# Mutating a minibinder against an NYN domain-containing protein

The target was an NYN domain-containing protein from Pentapetalae.

Target sequence: MAEAPYMTAKTSVWWDIESCQIPRGFDAYGIAQNIGSALEKMNYCGPISIYAYGDVSRIPPTIQHALYSTGIALNHVPAGVKDASDKKILVDMLLRAVDIPAPATFMLISGDIDFSNALQQLRVRRYNIIFAQPQEGSALLVHAARTVWLWTSPLSWRKPSHTKRKLTTCFQ

Starting binder sequence: MDDFEYAFDDPLKKAYKKYYKKLAKKPSLSSDDIKEIMYELLDDNPDVSFNDVLSIFFFGMEKVKKYRRKKK

Structure prediction before any mutation:
Amino acid sequence: MAEAPYMTAKTSVWWDIESCQIPRGFDAYGIAQNIGSALEKMNYCGPISIYAYGDVSRIPPTIQHALYSTGIALNHVPAGVKDASDKKILVDMLLRAVDIPAPATFMLISGDIDFSNALQQLRVRRYNIIFAQPQEGSALLVHAARTVWLWTSPLSWRKPSHTKRKLTTCFQ
Amino acid sequence: MDDFEYAFDDPLKKAYKKYYKKLAKKPSLSSDDIKEIMYELLDDNPDVSFNDVLSIFFFGMEKVKKYRRKKK
Repeated sequence: MAEAPYMTAKTSVWWDIESCQIPRGFDAYGIAQNIGSALEKMNYCGPISIYAYGDVSRIPPTIQHALYSTGIALNHVPAGVKDASDKKILVDMLLRAVDIPAPATFMLISGDIDFSNALQQLRVRRYNIIFAQPQEGSALLVHAARTVWLWTSPLSWRKPSHTKRKLTTCFQ
Repeated sequence: MDDFEYAFDDPLKKAYKKYYKKLAKKPSLSSDDIKEIMYELLDDNPDVSFNDVLSIFFFGMEKVKKYRRKKK
């Protein structure tokens, strides 16, 4: 649950599509609403901005359109370069901190473990950190975040008829 | 410029002196100025560590914060 300074603060969401993939069969038009509803349930009721990162050439045009039309900014990061998306997300997240003074909330949706020091430094500077991971993640990332959510794994994004129980928060 | 002088006492920061100097050059930096410098850092230095990116960025961020206080 959000503490008082973060209940109306801006929330910026940083989504690595490569490590936290859209479940097969899930309606991409619903992603922004699902993220927003999960934040609202935890009393993060401030304005939301969502930035997605991935290799645009590997994302179907229909999904690209769904993200664009629902207000998710898609940033191209070429596939096949280790750490390139992580460093781009890091720099863009830090740059957002220049424009959005604390108190503010940053939500990282990623399976990557190299962010732990960055998240801790942002937290020391009164940026609230929510980390959503595809499955059980690094203990260092979990320790650095105030709140850890489970991004529904690709198995949980299979059609509801597959009866996979969704793990909480970002998807129903 | 006490913070600037303090930053240059660190021998490890000399490896990225170019970027520290660019960040220190103006009394105020826009978000676009910082963005340009940080992207140049990544382009020029594909092996830069996450910790060095953080150190360079927060040096620039502290300059921006001080400038905003002075303009109030």

All structures and mutation effects described here were inferred from computational predictions, not measured.

Step 1. L42F+L54F enlarged two binder leucines: L42 lay against target K87 and V91, and L54 against target L94, N117 and A118. Predicted affinity fell sharply, and the starting design was retained. The variant could not be placed reliably on the target. At least one site probably lacked room for a rigid aromatic ring.

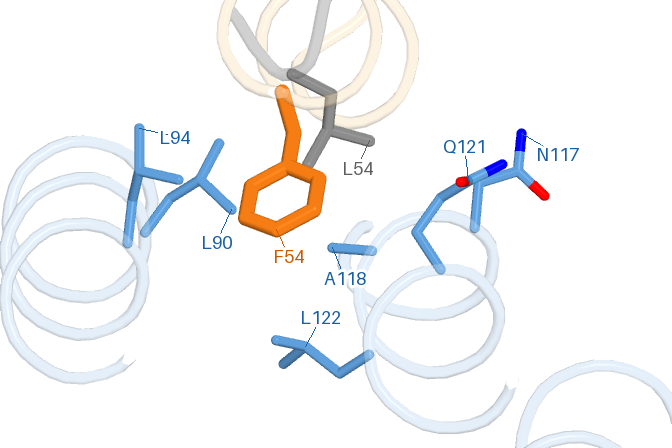
L54F near target L94, N117 and A118, with the old side chain gray, the new one orange and target residues blue. In every panel, a dashed line is a polar contact in that particular model; a bond that most other predictions lack is treated as absent in the text.

Step 2. M38I+Y39W+L42N+R68F changed three residues that touched target V91, plus R68, which had no lasting contact. Binder Y39 also hydrogen-bonded to target D92, and L42 touched target K87. The variant was flagged as probably far looser than the starting design and dropped. No dependable binding arrangement emerged, perhaps because the hydrophobic cover over V91 was disrupted.

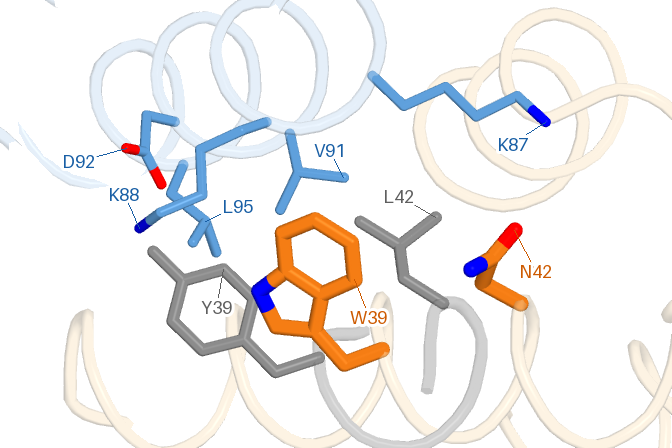
Y39W and L42N overlaid on the earlier pose, near target K87, V91 and D92.

Step 3. K35Q+M38F+Y39W+L54H altered K35, which rested on target L95, both M38 and Y39 at target V91, and L54 beside target L94. Modelled binding was much weaker than in the starting design, which stayed in place. The complex became uncertain; bulkier rings or a polar histidine on a hydrophobic surface could have been responsible.

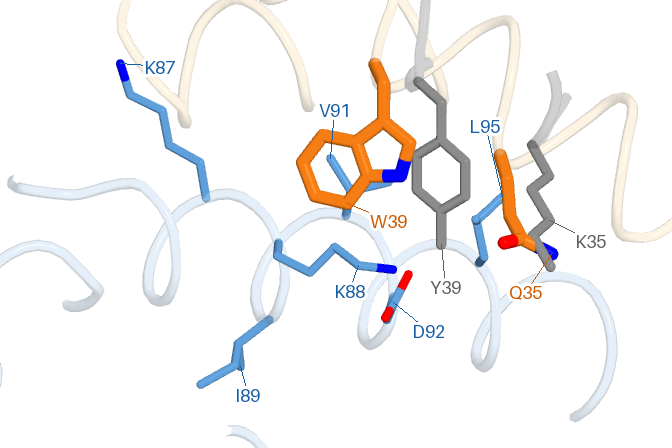
Y39W and K35Q overlaid on the earlier pose, near target V91, D92 and L95.

Step 4. V53M lengthened a side chain in the binder's third helix that touched target L90. Calculations indicated that it disfavored complex formation, so valine stayed. M53 still touched L90, leaving the loss unexplained by contacts, although a compact side chain may have fitted more easily.

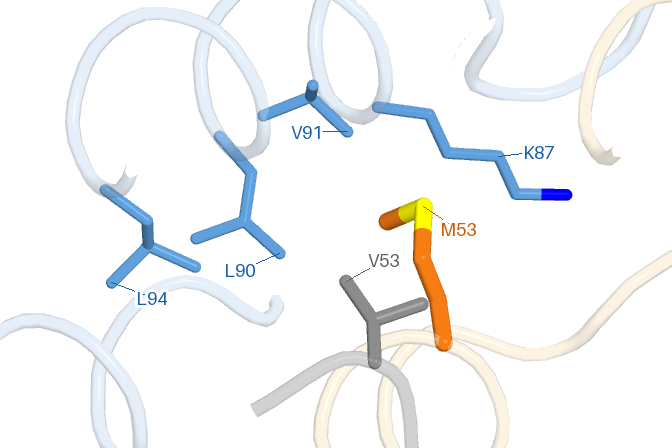
V53M near target K87, L90, V91 and L94.

Step 5. F50Y+F57W changed two rings in that helix: F50 met target D86, K87, L90 and D114, while F57 met target L94, L95 and V98. Predicted affinity worsened greatly, and neither mutation was kept. No reliable complex was found, suggesting that the added hydroxyl, the larger indole or both were hard to accommodate.

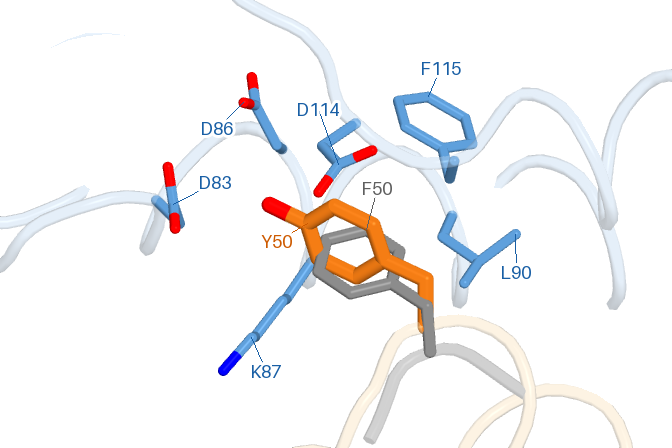
F50Y near target D86, K87, L90 and D114.

Step 6. V48E put a charge on a binder loop residue whose backbone hydrogen-bonded to target K87. It was judged likely to bind far more loosely than the starting design and was discarded. Its placement was uncertain. Glutamate can make the same backbone bond, so valine may have mattered for supporting the loop.

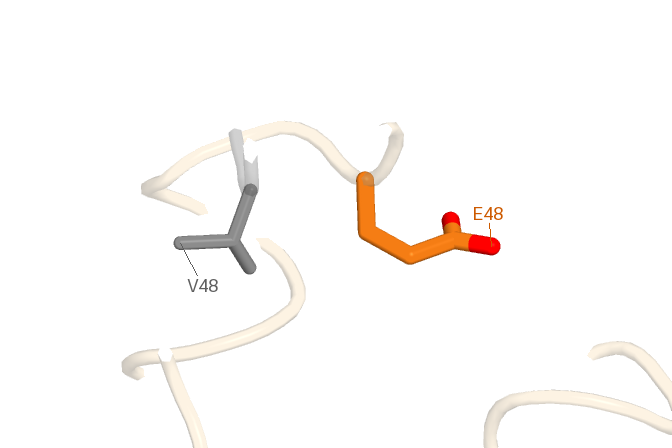
V48E overlaid on the earlier pose, with no target residue close enough to draw.

Step 7. S31H+L42M+S49T+N51G replaced S31 and N51, hydrogen-bonded to target D99 and N117 respectively, L42 at target K87 and V91, and S49, which lacked a stable contact. Modelled binding was stronger than at the start, and this became the best design so far. The binder shifted: H31 kept the D99 bond and added target L95, M42 retained K87, and T49 and G51 grazed N117. Binder K35, M38 and L54 gained target V91, L94 and L90 respectively, while Y39 and P46 lost their hydrogen bonds to the target and F57 left L95. Broader hydrophobic packing may have outweighed those losses, but no single mutation could be credited.

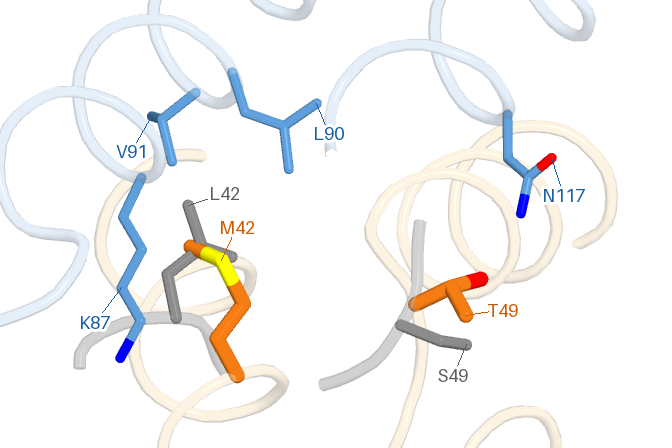
L42M and S49T near target K87, V91 and N117, with the old binder overlaid on the new pose.

Step 8. F57L+E62D shortened F57, which lay on target L94 and V98, and E62, which brushed target R125. Calculations indicated that the pair strongly disfavored binding relative to the step 7 design, and it was rejected. No trustworthy arrangement resulted. Leucine may have covered too little surface, though aspartate could also have destabilized the helix.

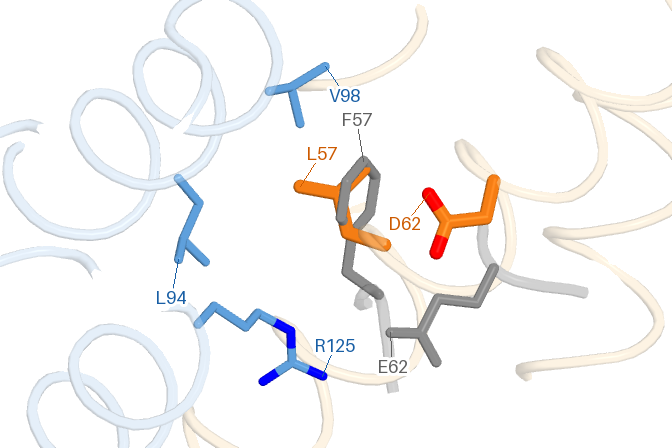
F57L and E62D near target L94, V98 and R125.

Step 9. S55A removed a hydroxyl from a residue in marginal contact with target Q121. Predicted affinity improved, and the mutation joined the best design so far. A55 touched Q121 just as lightly, so the gain may have come from alanine's preference for helices.

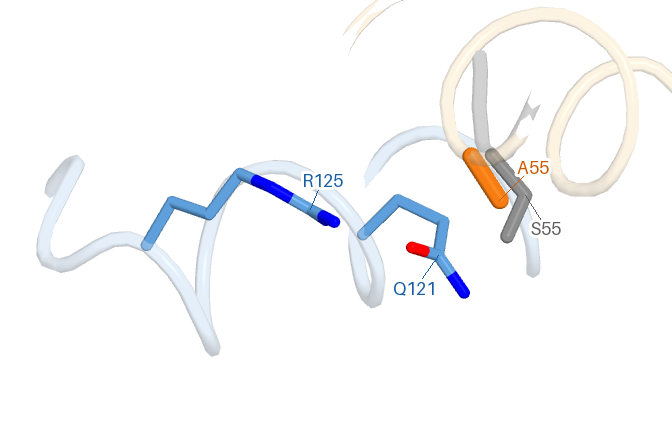
S55A near target Q121 and R125.

Step 10. S28V+M61L changed a loop residue and a third-helix residue, neither in sustained contact with the target. The variant was flagged as probably much looser than the best design so far and set aside. L61 only grazed target V98 and binder F57 lost it, although M38 gained target L90 and V91. Poorer coverage of V98 may have contributed.

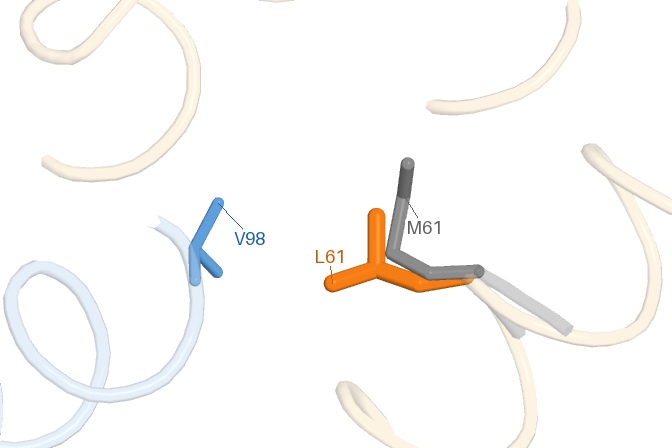
M61L beside target V98.

Step 11. I34A trimmed a side chain in the binder's second helix that rested on target L95. Computed binding was far weaker than in the best design so far, so isoleucine stayed. The variant had no well-defined position on the target, suggesting that hydrophobic bulk here supported the L95 contact or the binder's fold.

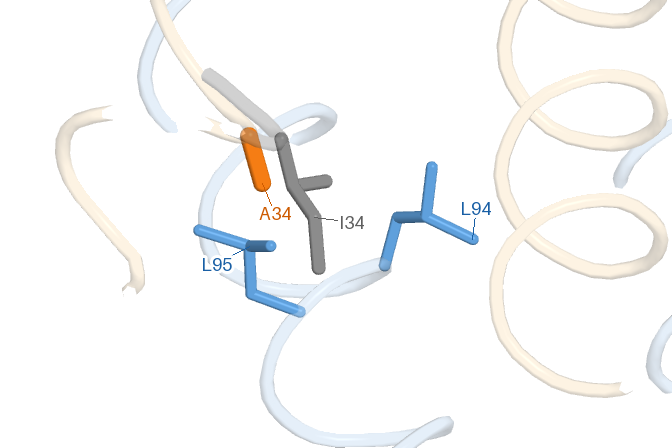
I34A near target L94 and L95.

Step 12. I34Q+Y39F+F50L+L54I altered I34 at target L95, Y39 at target K87 and V91, and F50 and L54, whose contacts included target L90. Calculations indicated that the set heavily disfavored complex formation, and it was not kept. No convincing complex remained. Lost hydrophobicity at position 34 would agree with step 11, but the effects could not be separated.

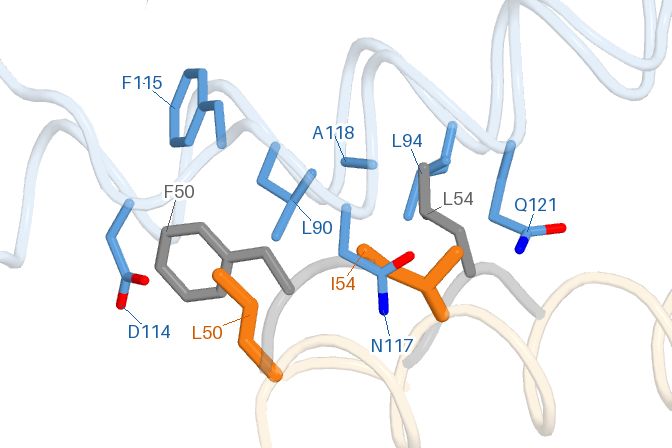
L54I and F50L near target L90, L94, F115 and A118.

Step 13. Y6Q replaced an aromatic loop residue with no persistent target contact. Predicted affinity declined, and tyrosine was retained. Q6 made no lasting contact either, so the interface offered no explanation.

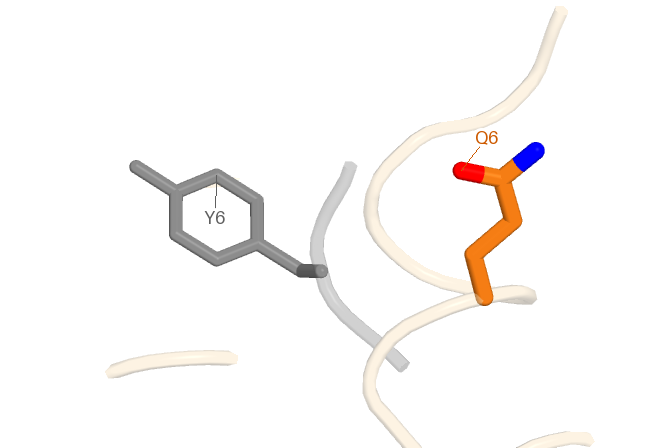
Y6Q with the old binder overlaid on the new pose and no target residue close enough to draw.

Step 14. S28V alone changed a loop serine that did not consistently touch the target. It was judged probably looser than the best design so far and dropped. V28 likewise stayed out of the interface, and may have suited the loop less well. The larger loss in step 10 implied that M61L had added harm there.

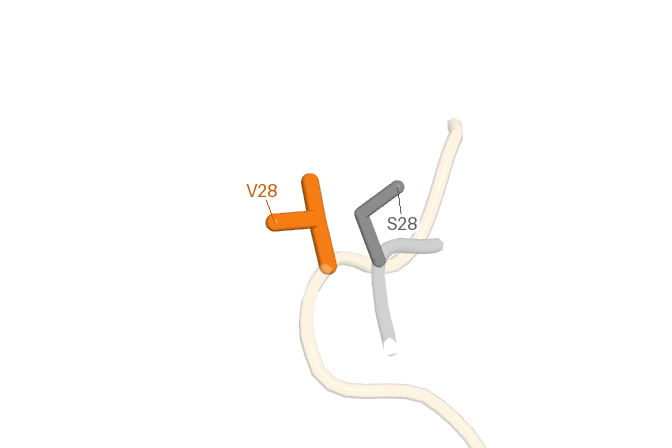
S28V, with no target residue close enough to draw.

Step 15. D33V+K65L made two charged helical residues hydrophobic; neither had a regular target contact. Modelled binding was stronger than in the best design so far, and both mutations were carried forward. Neither new residue engaged the target. However, binder M38 gained target L90 and V91 and M61 gained target V98, while K35 left target L95 and F57 left V98. The benefit was probably indirect, perhaps through altered helix packing.

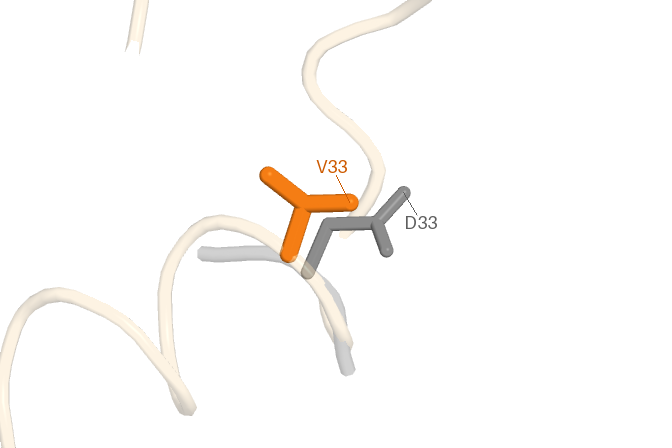
D33V, with no target residue close enough to draw.

Step 16. M38I introduced a branched side chain where methionine spanned target L90, V91 and L94. Calculations indicated that it strongly disfavored complex formation, so methionine stayed. I38 reached only L94, and binder F57 replaced M61 at target V98. Methionine's length and flexibility seemed important for covering this patch.

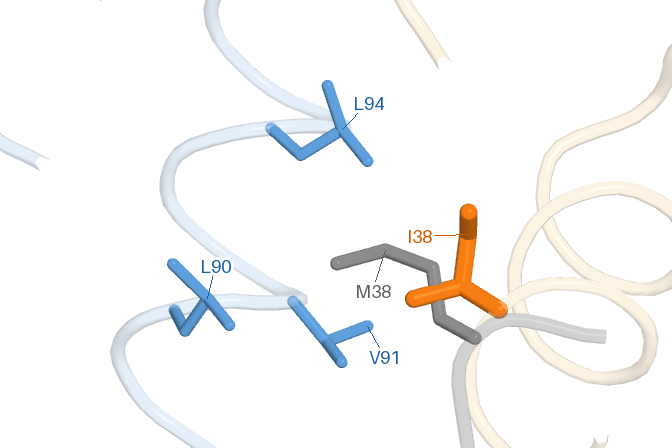
M38I near target L90, V91 and L94.

Step 17. E36S+F50K changed E36, which had no stable contact, and F50, which lay against target D86, L90, D114 and F115. Predicted affinity was roughly maintained, and the best design so far was left unchanged. S36 stayed out of the interface, while K50 kept those neighbors and formed a salt bridge with D86. Lysine's aliphatic stem and positive tip may have compensated for the ring at this partly acidic site.

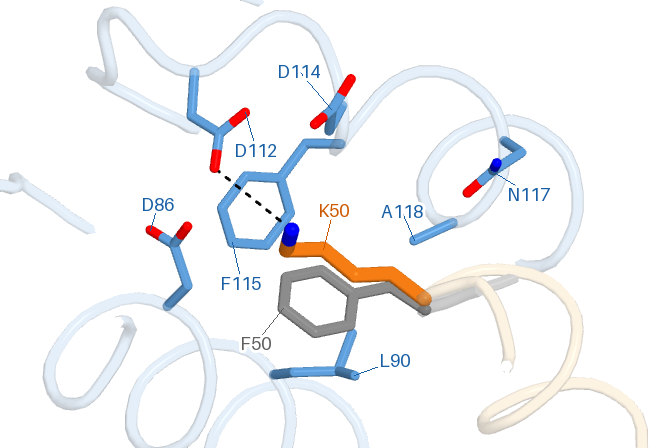
F50K near target D86, L90, D114 and F115.

The best design overall came from step 15. It carried S31H+D33V+L42M+S49T+N51G+S55A+K65L and was predicted to bind far better than the start, with a confidently modelled interface.

Final binder sequence: MDDFEYAFDDPLKKAYKKYYKKLAKKPSLSHDVIKEIMYELMDDNPDVTFGDVLAIFFFGMEKVLKYRRKKK

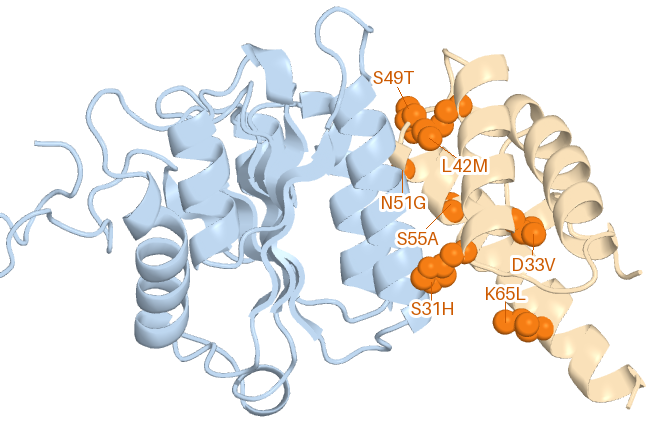
The final complex, with the target pale blue, the binder pale orange and side chains that differ from the start as orange spheres.

The predictions favored a binder whose helices covered the target's hydrophobic strip of L90, V91, L94, L95 and V98. The second helix supplied hydrophobic bulk at I34, flexible reach at M38 and a ring at Y39. The third supplied compact V53, aliphatic L54, aromatic F57 and F58, and flexible M61. Of these, single mutations directly supported I34, M38 and V53.

Around that core, the favored design paired binder H31 with target D99, binder D43 with target K87, and binder T49 and the G51 backbone with target N117. Binder position 50 accepted phenylalanine or, alongside E36S, lysine. A55 and the V33 and L65 pair improved predicted binding with little or no target contact.

The predictions argued against shrinking binder I34, branching M38, lengthening V53 or making V48 acidic. Combinations that brought larger aromatics into the interface all fared badly, and the losses at binder Y6 and S28 cautioned against treating residues outside it as free to change.